Biochemist: The target is a cysteine proteinase inhibitor from spinach, Spinacia oleracea: MRRSLALGGLEPVDPNSPKIQEVSAWAVNQYNKEQGESLKFVRALDAKKQLVNGMNYYIVLEATSDGLPSPNPYLRNNFSVKVYEQASTDTLELLEFKPLLQENARIAIPN

The starting nanobody, numbered sequentially along its chain, is: DVQLQASGGGSVQAGGSLRLSCVASQNISDFVAVGWYRQVPGSQRERVALIIYDKIIYAGSVEGRFTISRDNAKNSIYLQMNNLKPEDSAVYYCRATEERIYWGQGTQVTVSS

Predicted structure:
Amino acid sequence: MRRSLALGGLEPVDPNSPKIQEVSAWAVNQYNKEQGESLKFVRALDAKKQLVNGMNYYIVLEATSDGLPSPNPYLRNNFSVKVYEQASTDTLELLEFKPLLQENARIAIPN
Amino acid sequence: DVQLQASGGGSVQAGGSLRLSCVASQNISDFVAVGWYRQVPGSQRERVALIIYDKIIYAGSVEGRFTISRDNAKNSIYLQMNNLKPEDSAVYYCRATEERIYWGQGTQVTVSS
Repeated sequence: MRRSLALGGLEPVDPNSPKIQEVSAWAVNQYNKEQGESLKFVRALDAKKQLVNGMNYYIVLEATSDGLPSPNPYLRNNFSVKVYEQASTDTLELLEFKPLLQENARIAIPN
Repeated sequence: DVQLQASGGGSVQAGGSLRLSCVASQNISDFVAVGWYRQVPGSQRERVALIIYDKIIYAGSVEGRFTISRDNAKNSIYLQMNNLKPEDSAVYYCRATEERIYWGQGTQVTVSS
């Protein structure tokens, strides 16, 4: 992605940083509330931030029903997540939460 | 909305201890995260301790000296601060995350050498 003005560029962030851990856990909880699911946040795998009027977070995270990492790589539950944090109101908004794992489809795990 | 009231600050000599408390106006059992931040005038707030679900994270400068805890029945978050140093002097803010981020009003901690 091309870097815009200094306030709008995408910057890598340590996925293990406390901020990314908190935003990731929040996003999974919000997704559960909206979709009637019960996923538990496991880990963030990649993260970027973007200064806007507030902050956008782009996170690749793993979440599973029991909170444990998937032992089978073909069953990995990875998600692409986008969260907006509005600094003036200290509010969070879940903008996107979608699965990434095409390889854990039926073709990777035979009957 | 959630209101957070921090207390327990004060003045203490280096090596001393203080226990901070933060009481929430509503049930905190469903909060995604709760924690303590601190701020020295002219600087950004920095994280001191954070509980995310069942995971606890400390700033490196306080690890081994500070202990965060929560008591959901009392809607309270605590920070036990031992072996205090002058560089720990700051206003301490409790923080909680639900649908948004909530901040307490702060409590002053002053550690004299």

Structural biologist: Every structure and binding outcome here is computed rather than measured.

Biochemist: True or false: E98Y+E99S in CDR3 costs the binder some binding.

Structural biologist: False; predicted binding rises greatly, and this becomes the working design. Y98 gives up a salt bridge to the target's K33 but keeps a backbone hydrogen bond to its W26. S99 adds another where E99 hardly made contact. Shedding negative charge may help, though neither mutation can be credited alone.

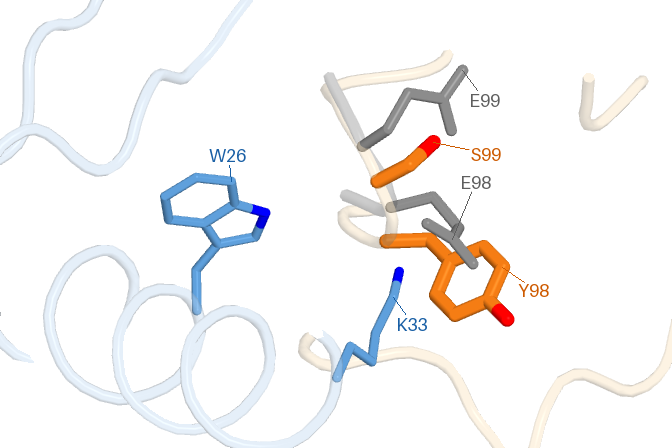
E98Y+E99S near W26 and K33, with old side chains gray, new ones orange and target residues blue. Here and below, any dashes link polar atoms that lie close in one sampled model; the text goes by what most predictions agree on, which may be fewer bonds.

Biochemist: How do you rate L50E+I101H, in CDR2 and CDR3?

Structural biologist: It probably underperforms the working design badly. H101 gains a hydrogen bond to the target's E85, but E50 puts a negative charge beside the target's E22, which loses contact with binder A33 and T97. Repulsion plausibly contributes.

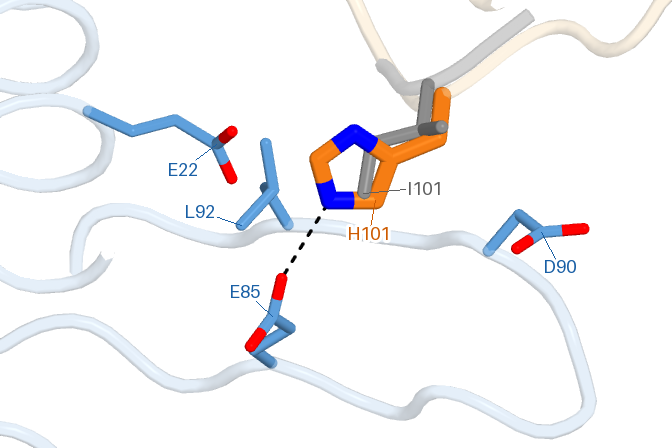
I101H with target E22, E85, D90 and L92.

Biochemist: Is A33P+I101T better, worse or the same?

Structural biologist: Much worse, by prediction. A33 in CDR1 rested against the target's E22, and I101 against its D90. The variant has no reliable modelled placement, so contacts cannot tell us which mutation is responsible.

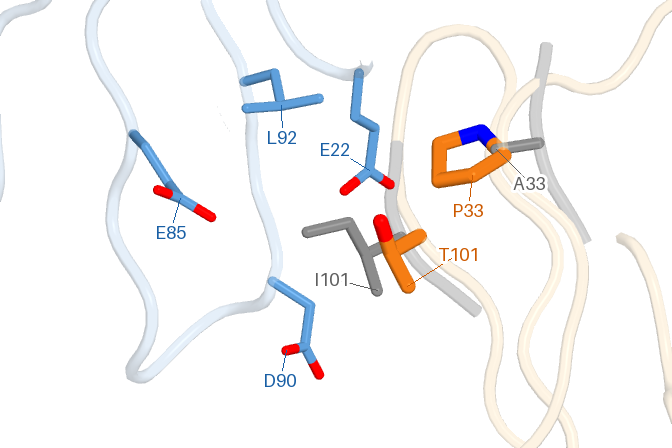
A33P+I101T overlaid on the earlier design's pose, with target E22, E85, D90 and L92.

Biochemist: Would ordering S99L+R100Y give me a better binder?

Structural biologist: No, a far worse one is expected. S99 made a backbone hydrogen bond to the target's W26, and R100 lay against its T91. The new arrangement is uncertain, but losing a positive charge near the target's D90 could matter.

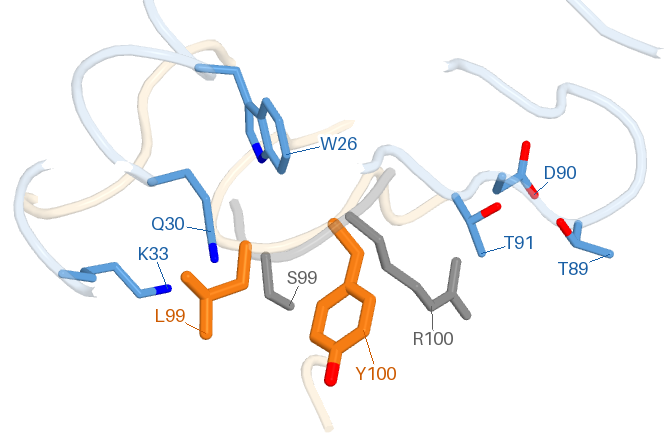
S99L+R100Y overlaid on the earlier design's pose, with target W26, Q30, K33, T89, D90 and T91.

Biochemist: How does Y53Q+K55A in CDR2 change affinity?

Structural biologist: It raises predicted affinity, and both mutations join the working design. Q53 keeps tyrosine's contact with the target's A25 and also reaches its F41. K55 only grazed the target's Q21, and A55 makes no lasting contact. Flexible glutamine may fit better, but the two changes are not separated.

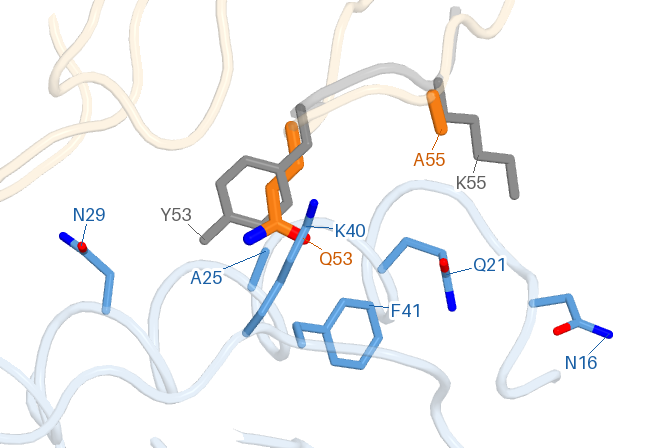
Y53Q+K55A with target N16, Q21, A25, N29, K40 and F41.

Biochemist: True or false: Q53P+R100E weakens binding.

Structural biologist: True, the predicted loss is large. Q53 touched the target's A25 and F41, and R100 its T91; now the binder cannot be placed with confidence. Proline may distort CDR2, and glutamate could be repelled by the target's D90.

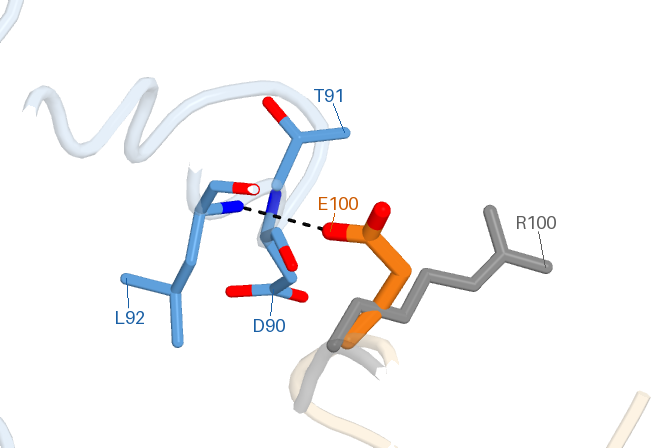
R100E with target D90, T91 and L92.

Biochemist: What is your assessment of V32F in CDR1?

Structural biologist: It probably falls far short of the working design. Valine nestles against A25, W26 and N29 on the target's helix. Phenylalanine yields no dependable model of the complex, which suggests its ring is too large for that spot.

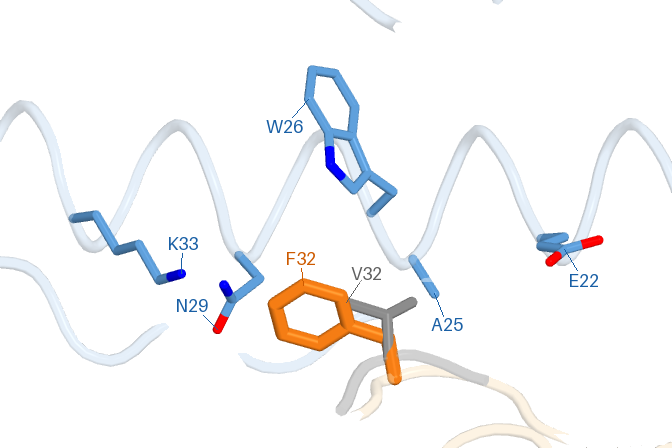
V32F with target E22, A25, W26, N29 and K33.

Biochemist: Does I101Y come out better, worse or the same?

Structural biologist: Better in the predictions, and it enters the working design. Tyrosine keeps isoleucine's packing and backbone hydrogen bond with the target's D90, then adds packing against its E85 and L92 and a hydrogen bond to E85. A long ring with a polar tip seems well suited to this mixed surface.

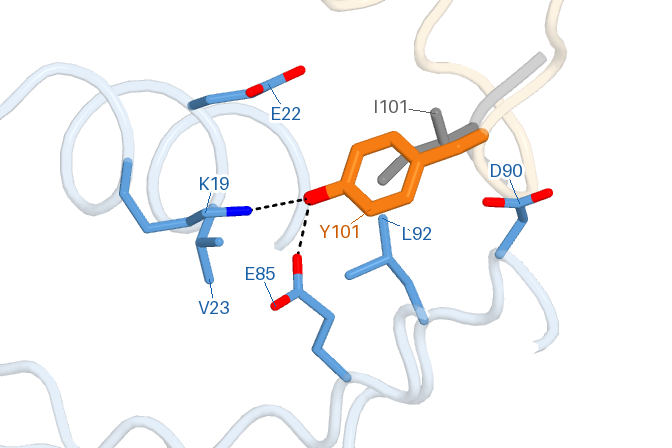
I101Y with target K19, E22, V23, E85, D90 and L92.

Biochemist: Would I get a better binder by ordering A33S+Y98L?

Structural biologist: No, a roughly equivalent one is predicted, so neither is kept. S33 adds a hydrogen bond to the target's E22, and binder L50 gains packing there while T97 loses it. L98 retains the bond to the target's W26, which needs only its backbone.

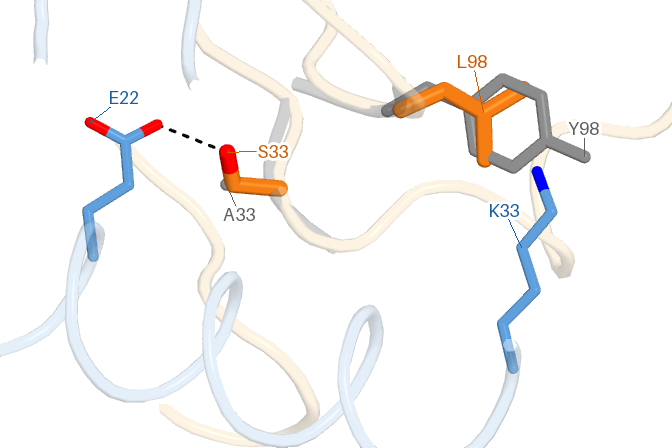
A33S+Y98L with target E22 and K33.

Biochemist: What does Y101H do to affinity?

Structural biologist: It lowers predicted affinity sharply. Histidine keeps the hydrogen bonds to the target's E85 and D90, but the smaller ring no longer packs against E85 or L92. Binder T97 also loses packing with the target's E22. Hydrogen bonding alone apparently cannot replace tyrosine's fit.

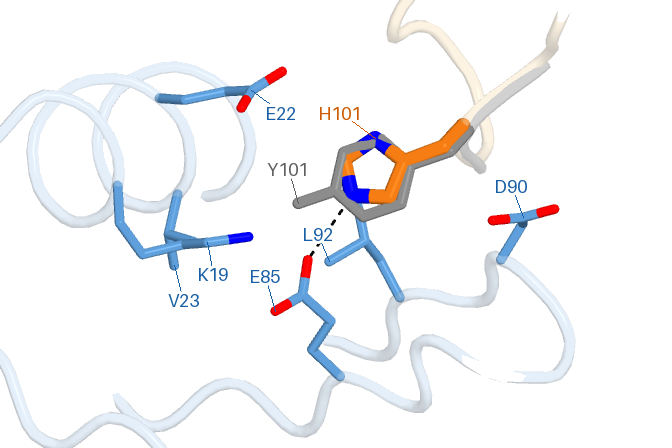
Y101H with target K19, E22, V23, E85, D90 and L92.

Biochemist: True or false: S99N sacrifices some binding.

Structural biologist: False; predicted binding holds about level, and serine stays. In these models, both residues merely brush the target's W26 and L92. Binder T97 loses its packing against W26 at no evident cost.

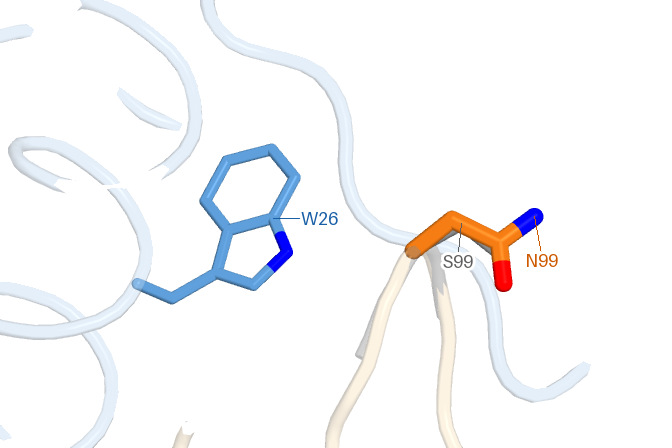
S99N with target W26.

Biochemist: How does A33V+Y101V compare with the working design?

Structural biologist: It probably does far worse. V33 still touches the target's E22, but V101 holds only its D90, abandoning E85 and L92. Other contacts shift: binder V32 leaves the target's W26, and Q53 trades the target's A25 for K40 and F41. A new salt bridge from binder D54 to K40 apparently cannot compensate.

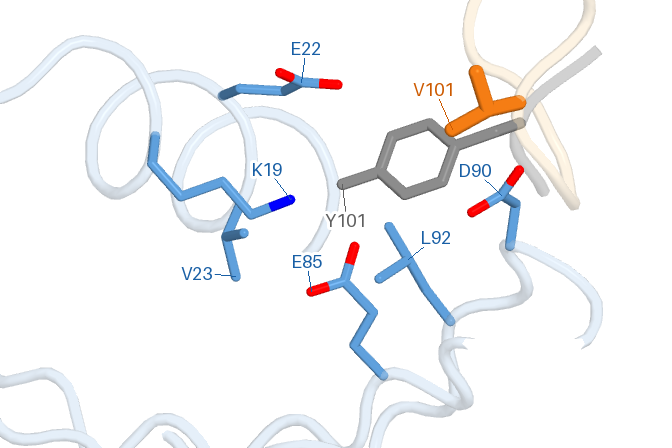
Y101V with target K19, E22, V23, E85, D90 and L92.

Biochemist: Is T97H in CDR3 better, worse or the same?

Structural biologist: Much worse, as modelled. Histidine keeps threonine's hydrogen bond to the target's E22 and its packing against E22 and W26, even adding L92. Binder W103 does lose a hydrogen bond to the target's D90. The extra bulk may displace the loop, but the contacts don't fully explain the drop.

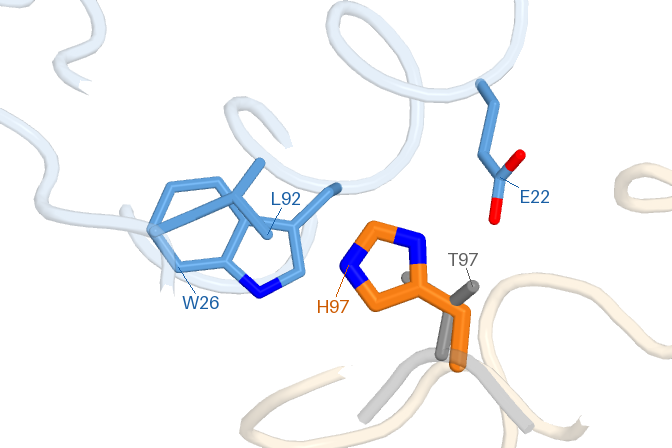
T97H with target E22, W26 and L92.

Biochemist: Would ordering Q53Y+Y101I get me a better binder?

Structural biologist: No, restoring these starting residues gives a much worse predicted binder. Either residue at 53 touches the target's A25, while I101 keeps the target's D90 but loses E85 and L92. That fits tyrosine's earlier advantage at 101, though position 53 may contribute.

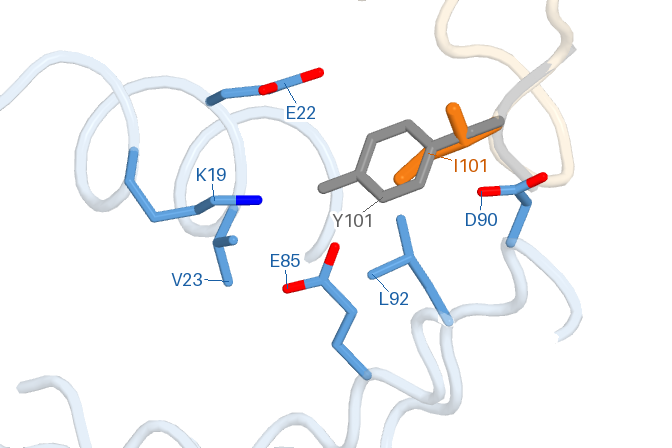
Y101I with target K19, E22, V23, E85, D90 and L92.

Biochemist: How does Y98Q affect affinity?

Structural biologist: It probably leaves it about unchanged, and tyrosine stays. Glutamine preserves the backbone hydrogen bond to the target's W26, although binder T97 stops packing there. The aromatic ring at 98 looks dispensable.

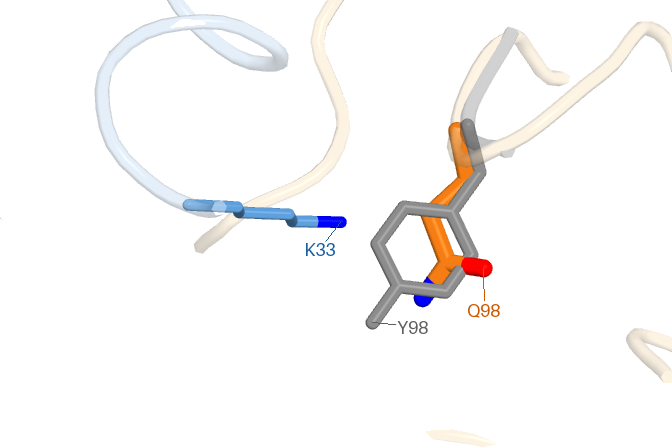
Y98Q with target K33.

Biochemist: True or false: Y98H+S99T gives up some binding.

Structural biologist: False; computed binding is about the same, so the working design stands. H98 keeps the backbone bond to the target's W26, while binder T97 again loses packing there. T99 skims the target's W26 and L92 as serine did, plus K33.

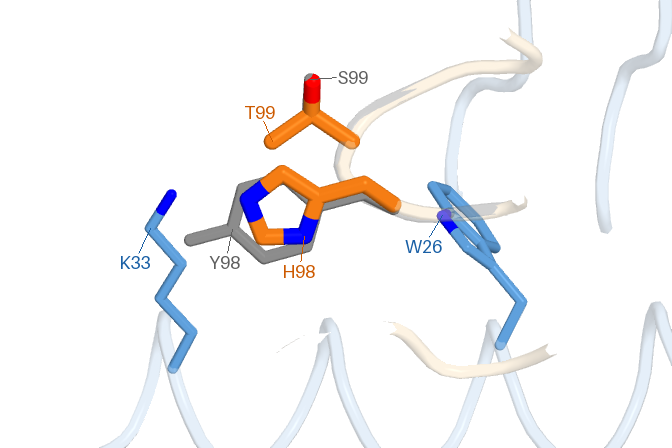
Y98H+S99T with target W26 and K33.

Biochemist: Which design is best overall?

Structural biologist: The one carrying Y53Q+K55A+E98Y+E99S+I101Y, with a confidently modelled interface and far better predicted binding than the start: DVQLQASGGGSVQAGGSLRLSCVASQNISDFVAVGWYRQVPGSQRERVALIIQDAIIYAGSVEGRFTISRDNAKNSIYLQMNNLKPEDSAVYYCRATYSRYYWGQGTQVTVSS

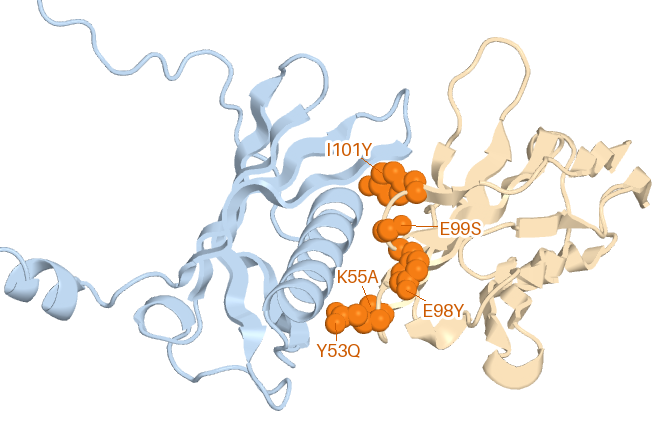
The final complex, target pale blue and binder pale orange, with side chains that differ from the start as orange spheres.

Biochemist: So what does this target want from a binder?

Structural biologist: The predictions favor compact side chains against its helix: V32 against A25, W26 and N29, and A33 and T97 beside E22. Binder R95 forms a salt bridge with that glutamate, while R47, I52, Q53 and I57 cover the target's P18, Q21 and A25.

At the target's strands, they favor tyrosine at 101, spanning E85, D90 and L92, with binder R100 and W103 also engaging D90. Position 98 works through its backbone and accepts varied uncharged residues, while 99 accepts small polar ones.

They argue against aromatic bulk at 32 or 97 and smaller residues at 101. More tentatively, since these came only in paired mutations, avoid proline at 33 or 53, replacing R100, and adding negative charge near the target's E22 or D90.